Researcher: The target is probable inactive acireductone dioxygenase 2 from Caenorhabditis briggsae, and the site is a surface made of loops.

Target sequence: MQIWHMEPFPCGDRRLPHHVFPPKKITTTQLGALAGVQYYKVDLEDTASMKKRLSAVKTEKNVTFTDVFTVSETMLDFDDKMEQFYEAQTQKEDVISLVVEGTCYYDVEPEDDSWIRVQLEKGDLIVIPKGLSHRFTTTPQNFVKIQRFFSRKVEGTQG

Starting minibinder, 94 residues: SEAFYRRLYRSIRQLAYDVYNEMRAKLGDDEELDEDLFRARLAAAIEDYLRDNGLDGDPDVRDFSAGLADMLVADFMDFHNIGLERRRAAARAQ

Computed backbone of the complex, before any changes:
Amino acid sequence: MQIWHMEPFPCGDRRLPHHVFPPKKITTTQLGALAGVQYYKVDLEDTASMKKRLSAVKTEKNVTFTDVFTVSETMLDFDDKMEQFYEAQTQKEDVISLVVEGTCYYDVEPEDDSWIRVQLEKGDLIVIPKGLSHRFTTTPQNFVKIQRFFSRKVEGTQG
Amino acid sequence: SEAFYRRLYRSIRQLAYDVYNEMRAKLGDDEELDEDLFRARLAAAIEDYLRDNGLDGDPDVRDFSAGLADMLVADFMDFHNIGLERRRAAARAQ
Repeated sequence: MQIWHMEPFPCGDRRLPHHVFPPKKITTTQLGALAGVQYYKVDLEDTASMKKRLSAVKTEKNVTFTDVFTVSETMLDFDDKMEQFYEAQTQKEDVISLVVEGTCYYDVEPEDDSWIRVQLEKGDLIVIPKGLSHRFTTTPQNFVKIQRFFSRKVEGTQG
Repeated sequence: SEAFYRRLYRSIRQLAYDVYNEMRAKLGDDEELDEDLFRARLAAAIEDYLRDNGLDGDPDVRDFSAGLADMLVADFMDFHNIGLERRRAAARAQ
């Protein structure tokens, strides 16, 4: 996993790194301090270690549902979907993503027009806190497989 | 000023993007990008830009532009090479 400050209004392909100049890489500790983003390394080749780590995350985050999110350049409407994924958005729940194959970028916006780009690869688990502005794209590999983890709220109880 | 260097960054980045696209358009899908040639063409484009804007005599601007060119060449080479490996891997899978 690599993390850096982005140029706020970059020209060119979204999958370019878009570093500020001089380049400003940051640590996972700094990412947590700046944006409240959490990170866990998951060893996908060690089933016991993986199950233990994921069980801890599921308990802490009250995860009740998971899915698999796959982006591939062969998917229907790839270009339109990539544009949609790169729109800045917020979620009412934490965004919890584990990269199981390929690579991607999650960008987070802790302050207006101040983006931090997080490059994720196999075994990287990220937690983007609810309410934090973020967006998604692939790297130039045009492929990532992500296991996502959700905490579902009971409908109608927030009247 | 920070505003000046942000504009300079955006202009030089646009030059790098334009140079890359020109060179890429002449390459087949399986062809490598010549890094030395890309660097040389970007350096020439930056020199022309600085001269046209009366900036070529400022040592701070020249140092910034040279360092930025190094970063951009590395970024565009990585971008091209990852895309190239993706296309080659797809061809091998057939």

Modeller: The binder's first helix faces target residues including E7, C11 and G12, while its third runs from target F21 past L16 to P140. Every structure and binding effect here is a computed prediction, not a measurement.

Researcher: What is the expected outcome of replacing binder G with V at position 67, together with I to Y at position 82?

Modeller: Probably greatly diminished binding. Binder G67 grazes target F21, and I82 rests against target P140 and Q141. The candidate cannot be placed reliably on the target, so crowding by either larger side chain is only a guess. The start remains the running best.

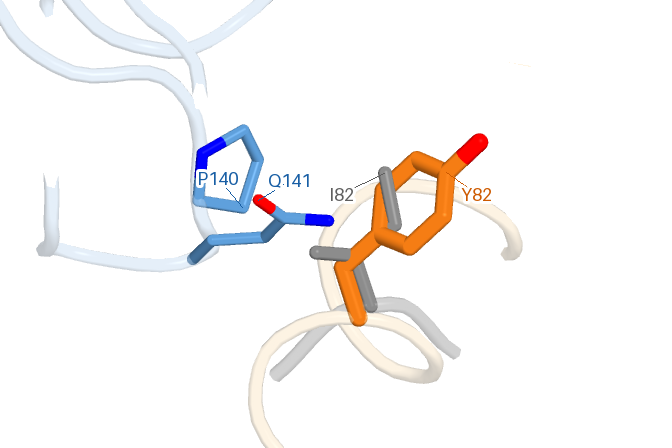
I to Y at position 82 near target P140 and Q141, with the old side chain gray, the new one orange and target residues blue. In every panel, a dashed line is a polar contact in that particular model; the text counts only contacts that most of the models share.

Researcher: Is L to F at position 68 likely to gain or lose affinity?

Modeller: Likely neither, so L68 stays. Both hydrophobic side chains meet target F21. The first helix gains contacts with target E7, P8 and F9 but loses hydrogen bonds to C11, H18 and H19, changes that may offset each other.

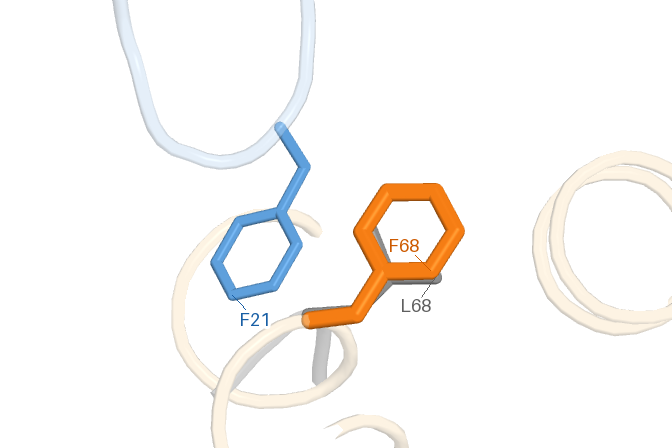
L to F at position 68, beside target F21.

Researcher: Would F to D at position 79 bind any differently from the running best?

Modeller: Yes, far more weakly in the prediction, so F79 stays. Its ring nestles among target D13, R15, L16 and P140, whereas the candidate has no dependable binding arrangement. Aspartate removes a broad nonpolar surface and may also repel target D13.

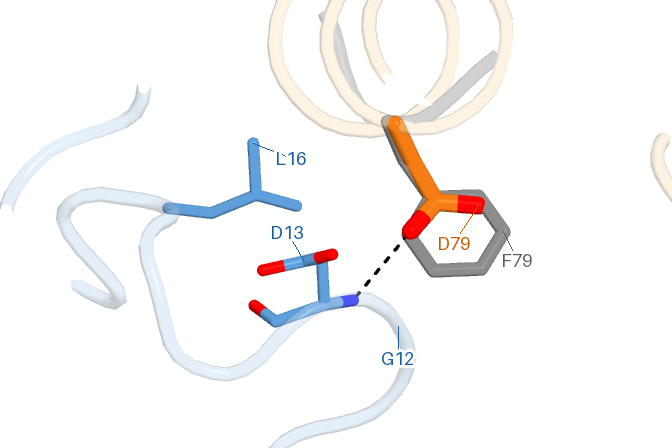
F to D at position 79, with the old binder overlaid on the new pose near target G12, D13 and L16.

Researcher: Tell me if Y to Q at position 9, with Y to N at position 17, compromises binding.

Modeller: It doesn't; predicted binding strengthens, and this becomes the running best. Binder Y9 contacts target E7 and F21 and hydrogen-bonds to the H19 backbone, while Q9 only brushes F21. Binder position 17 shifts from target G12 to C11. Binder R13 trades hydrogen bonds with target C11 and H18 for an E7 salt bridge and a bond to the H19 backbone. Smaller side chains may let the helix settle better, but neither replacement can be credited alone.

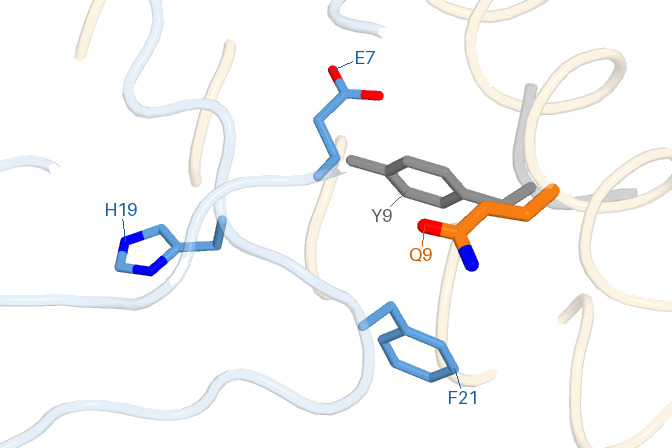
Y to Q at position 9, with target E7, H19 and F21.

Researcher: What outcome is expected from N to K at position 17?

Modeller: Probably unchanged binding. Lysine keeps the contact with target C11 and reaches G12, while binder R6 and R10 meet target F9. The added contacts bring no evident benefit, and N17 stays.

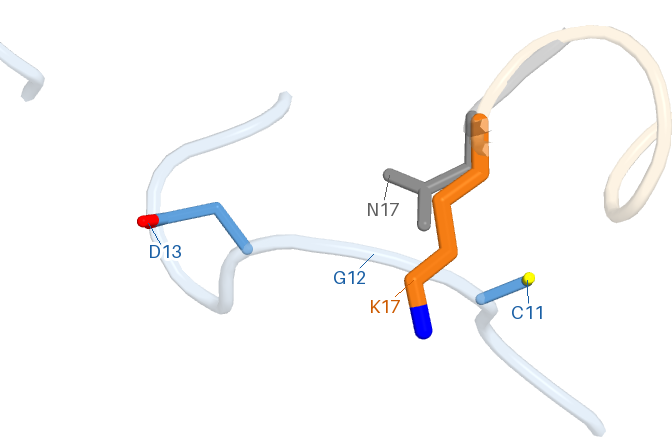
N to K at position 17, with target C11, G12 and D13.

Researcher: Assess whether Q to K at position 14 gains or loses affinity.

Modeller: It is likely to gain slightly, and K14 joins the running best. Glutamine lies against target C11, while lysine hardly reaches it. The contacts don't explain the gain.

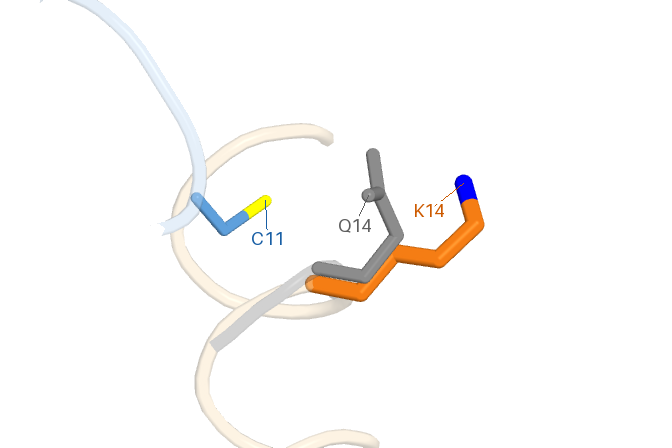
Q to K at position 14, beside target C11.

Researcher: Would F to Y at position 76 change how the binder holds the target?

Modeller: No, essentially no difference is predicted. Either ring leans on target L16, so the added hydroxyl seems tolerated without helping. F76 stays.

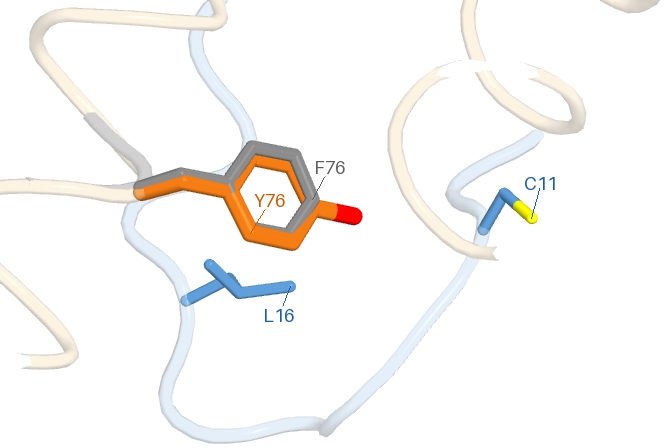
F to Y at position 76, with target C11 and L16.

Researcher: Does Q to K at position 9, with M to T at position 71, compromise binding?

Modeller: Yes, modelled binding is slightly compromised, and neither is kept. Binder K9 forms a salt bridge with target E7, which Q9 only skims, and binder D75 gains a hydrogen bond to the target H19 backbone. However, binder M71 spans target H19, F21 and P23, while the shorter threonine reaches only P23. That loss may outweigh the polar gains, though the replacements aren't separated.

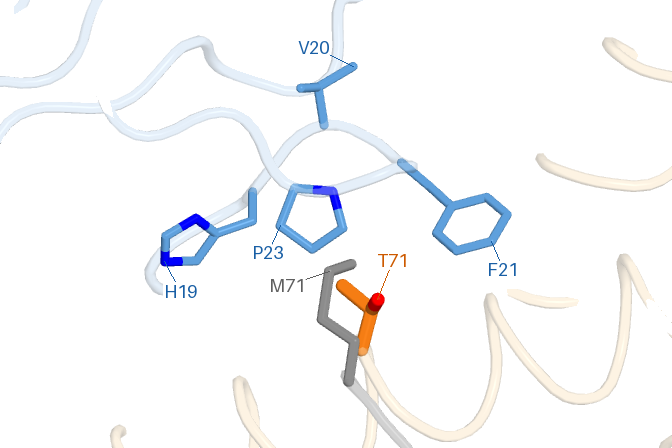
M to T at position 71, with target H19, V20, F21 and P23.

Researcher: What should I expect from F to K at position 79 plus G to A at position 83?

Modeller: Probably much weaker binding, so both are dropped. Lysine retains contact with target D13, L16 and P140 and forms a salt bridge to D13, but loses R15. Binder G83 grazes target P140, while alanine has no consistent partner. A flexible charged chain may be a poor substitute for the ring, although A83 could share the blame.

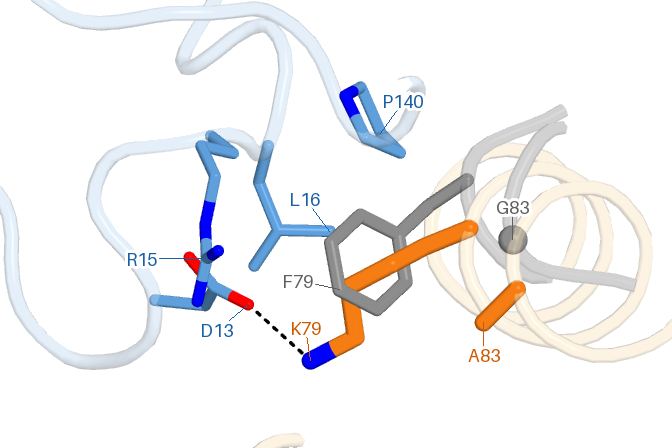
F to K at position 79 and G to A at position 83, with target D13, R15, L16 and P140.

Researcher: Is a candidate with N to E at position 17 and L to F at position 68 likely to gain or lose affinity?

Modeller: Likely neither; affinity probably holds. Binder position 17 moves from target C11 to G12, and position 68 still meets target F21. Binder Q9 gains hydrogen bonds to target E7 and the H19 backbone as binder R13 loses its bond to that backbone. The running best is unchanged.

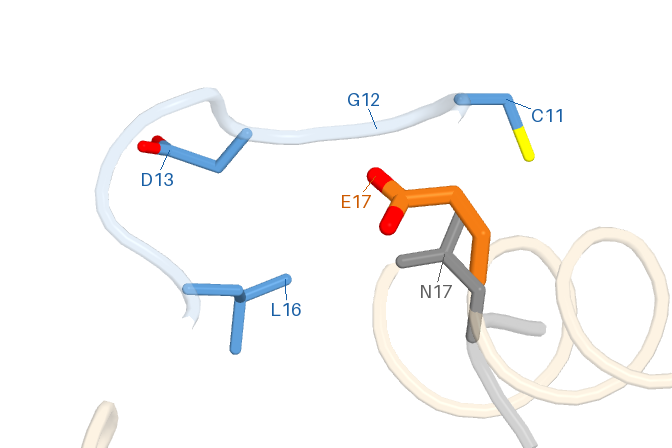
N to E at position 17, with target C11, G12, D13 and L16.

Researcher: Would R to S at position 13 bind any differently?

Modeller: Yes, more strongly by prediction, and S13 is carried forward. Arginine's salt bridge to target E7 and bond to the H19 backbone give way to a serine hydrogen bond with E7. Binder Q9 now bonds to both of those target partners, and binder R6 meets target P8. The small serine may leave its neighbours room to engage the loop.

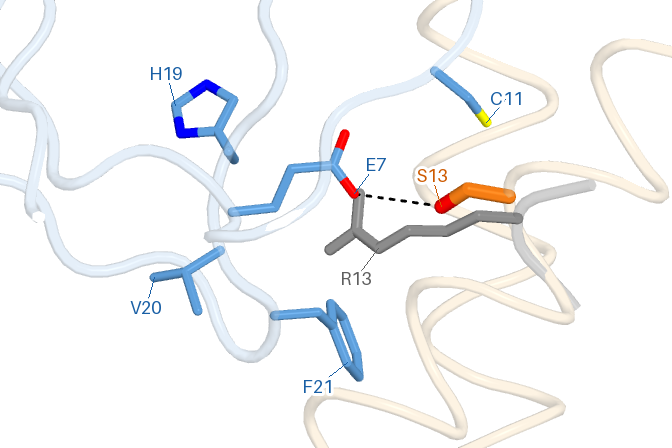
R to S at position 13, with target E7, C11, H19, V20 and F21.

Researcher: Tell me if G to W at position 67, with F to I at position 79, compromises binding.

Modeller: Yes, binding is expected to suffer, so neither is kept. Tryptophan makes fuller contact with target F21 than glycine does, but isoleucine exchanges target L16 for R15 while keeping D13 and P140. Binder M71 loses target P23, and binder R86 approaches the similarly charged target R15. Either replacement could be responsible.

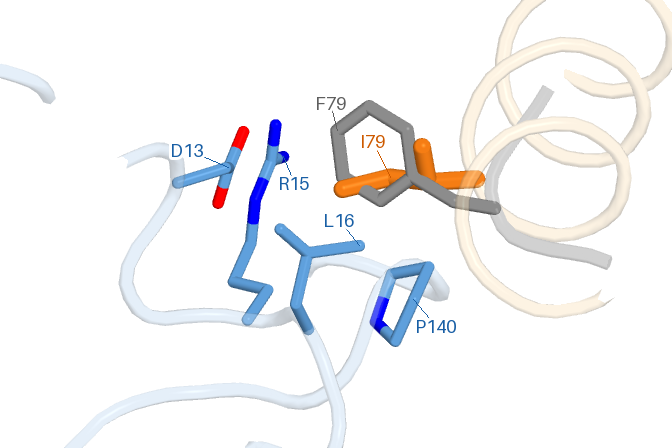
F to I at position 79, with target D13, R15, L16 and P140.

Researcher: What is the expected outcome of N to A at position 17 with Y to F at position 20?

Modeller: Probably unchanged binding, and the running best stands. Binder N17 now only skims target G12 and D13, and alanine skims G12. Neither ring at binder position 20 steadily touches the target, so both positions appear peripheral.

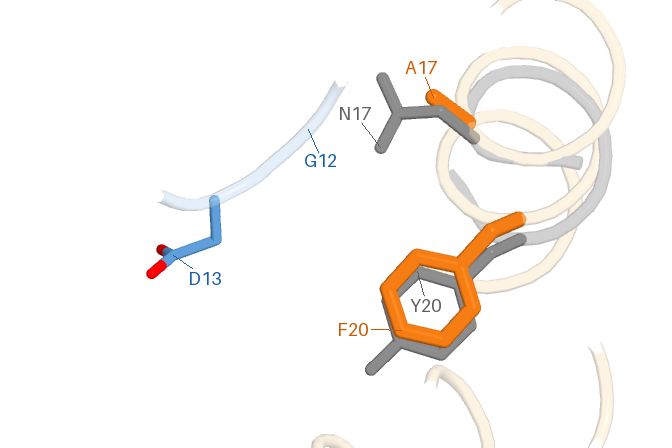
N to A at position 17 and Y to F at position 20, with target G12 and D13.

Researcher: Assess whether N to V at position 17, with L to A at position 68, gains or loses affinity.

Modeller: Affinity probably holds, and neither is adopted. Valine sits more fully against target C11 and G12 than asparagine does, and alanine still reaches target F21, though binder M71 loses target P23. Leucine's bulk may be dispensable, unless valine compensates for it.

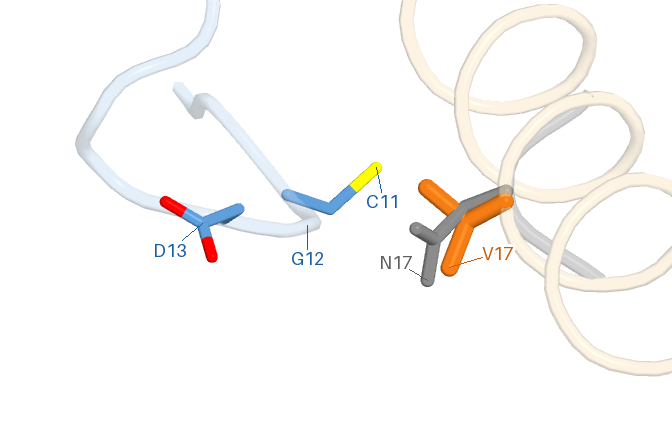
N to V at position 17, with target C11, G12 and D13.

Researcher: Would R to V at position 6 bind differently from the running best?

Modeller: No, predicted binding is essentially the same, so R6 stays. Arginine contacts target P8 and V20 and hydrogen-bonds to the F21 backbone. Valine lies against target P8 and F9, perhaps making up the loss through nonpolar contact.

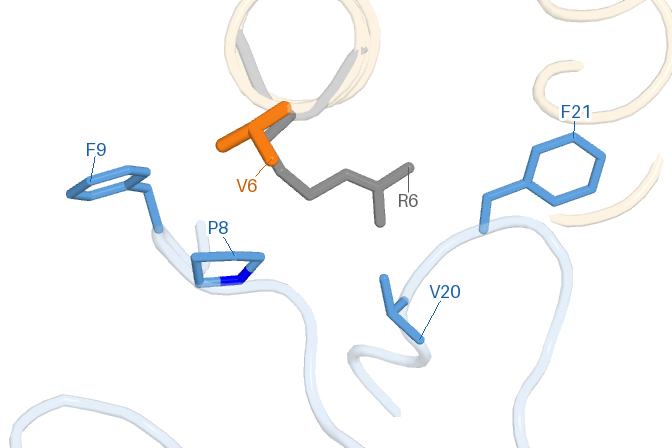
R to V at position 6, with target P8, F9, V20 and F21.

Researcher: Which candidate is best overall?

Modeller: The one carrying Y to Q at position 9, R to S at position 13, Q to K at position 14 and Y to N at position 17. It is predicted to bind far better than the start, with a confidently modelled interface.

Its sequence: SEAFYRRLQRSISKLANDVYNEMRAKLGDDEELDEDLFRARLAAAIEDYLRDNGLDGDPDVRDFSAGLADMLVADFMDFHNIGLERRRAAARAQ

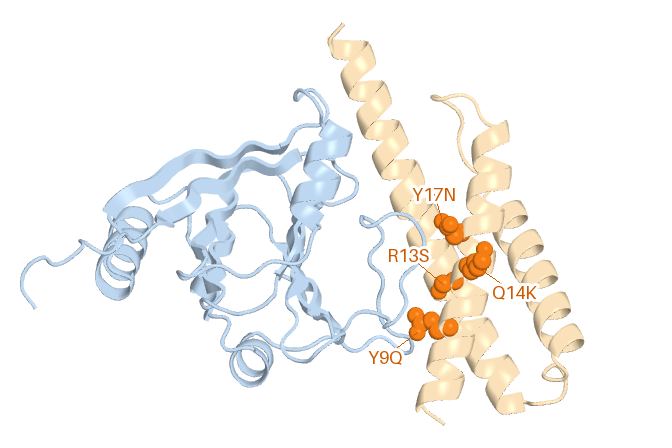
The whole final complex, with the target pale blue, the binder pale orange and side chains that differ from the start as orange spheres.

Researcher: What does this target want from a binder?

Modeller: On the first helix, the predictions favor modestly sized, neutral hydrogen-bonding side chains at positions 9 and 13. Binder Q9 and S13 both engage target E7, and Q9 also bonds to the target backbone at H19 and F21. Nearby, lysine is slightly preferred at binder position 14, while positions 6 and 17 appear permissive.

On the third helix, they favor hydrophobic contact. Binder F64, L68 and M71 gather around target F21, with position 68 tolerating different sizes and the long methionine possibly preferable to threonine. Either aromatic ring tried at binder position 76 suits target L16. Binder F79 bridges target D13, L16 and P140, binder I82 adjoins target P140 and Q141, and binder R86 supplies a positive charge to target E73.

The predictions chiefly argue against giving up the ring at binder position 79, especially for a charged residue. Enlarging binder G67 or I82 is also suspect, though that evidence comes only from paired replacements. An extra contact or salt bridge does not by itself mean stronger predicted binding.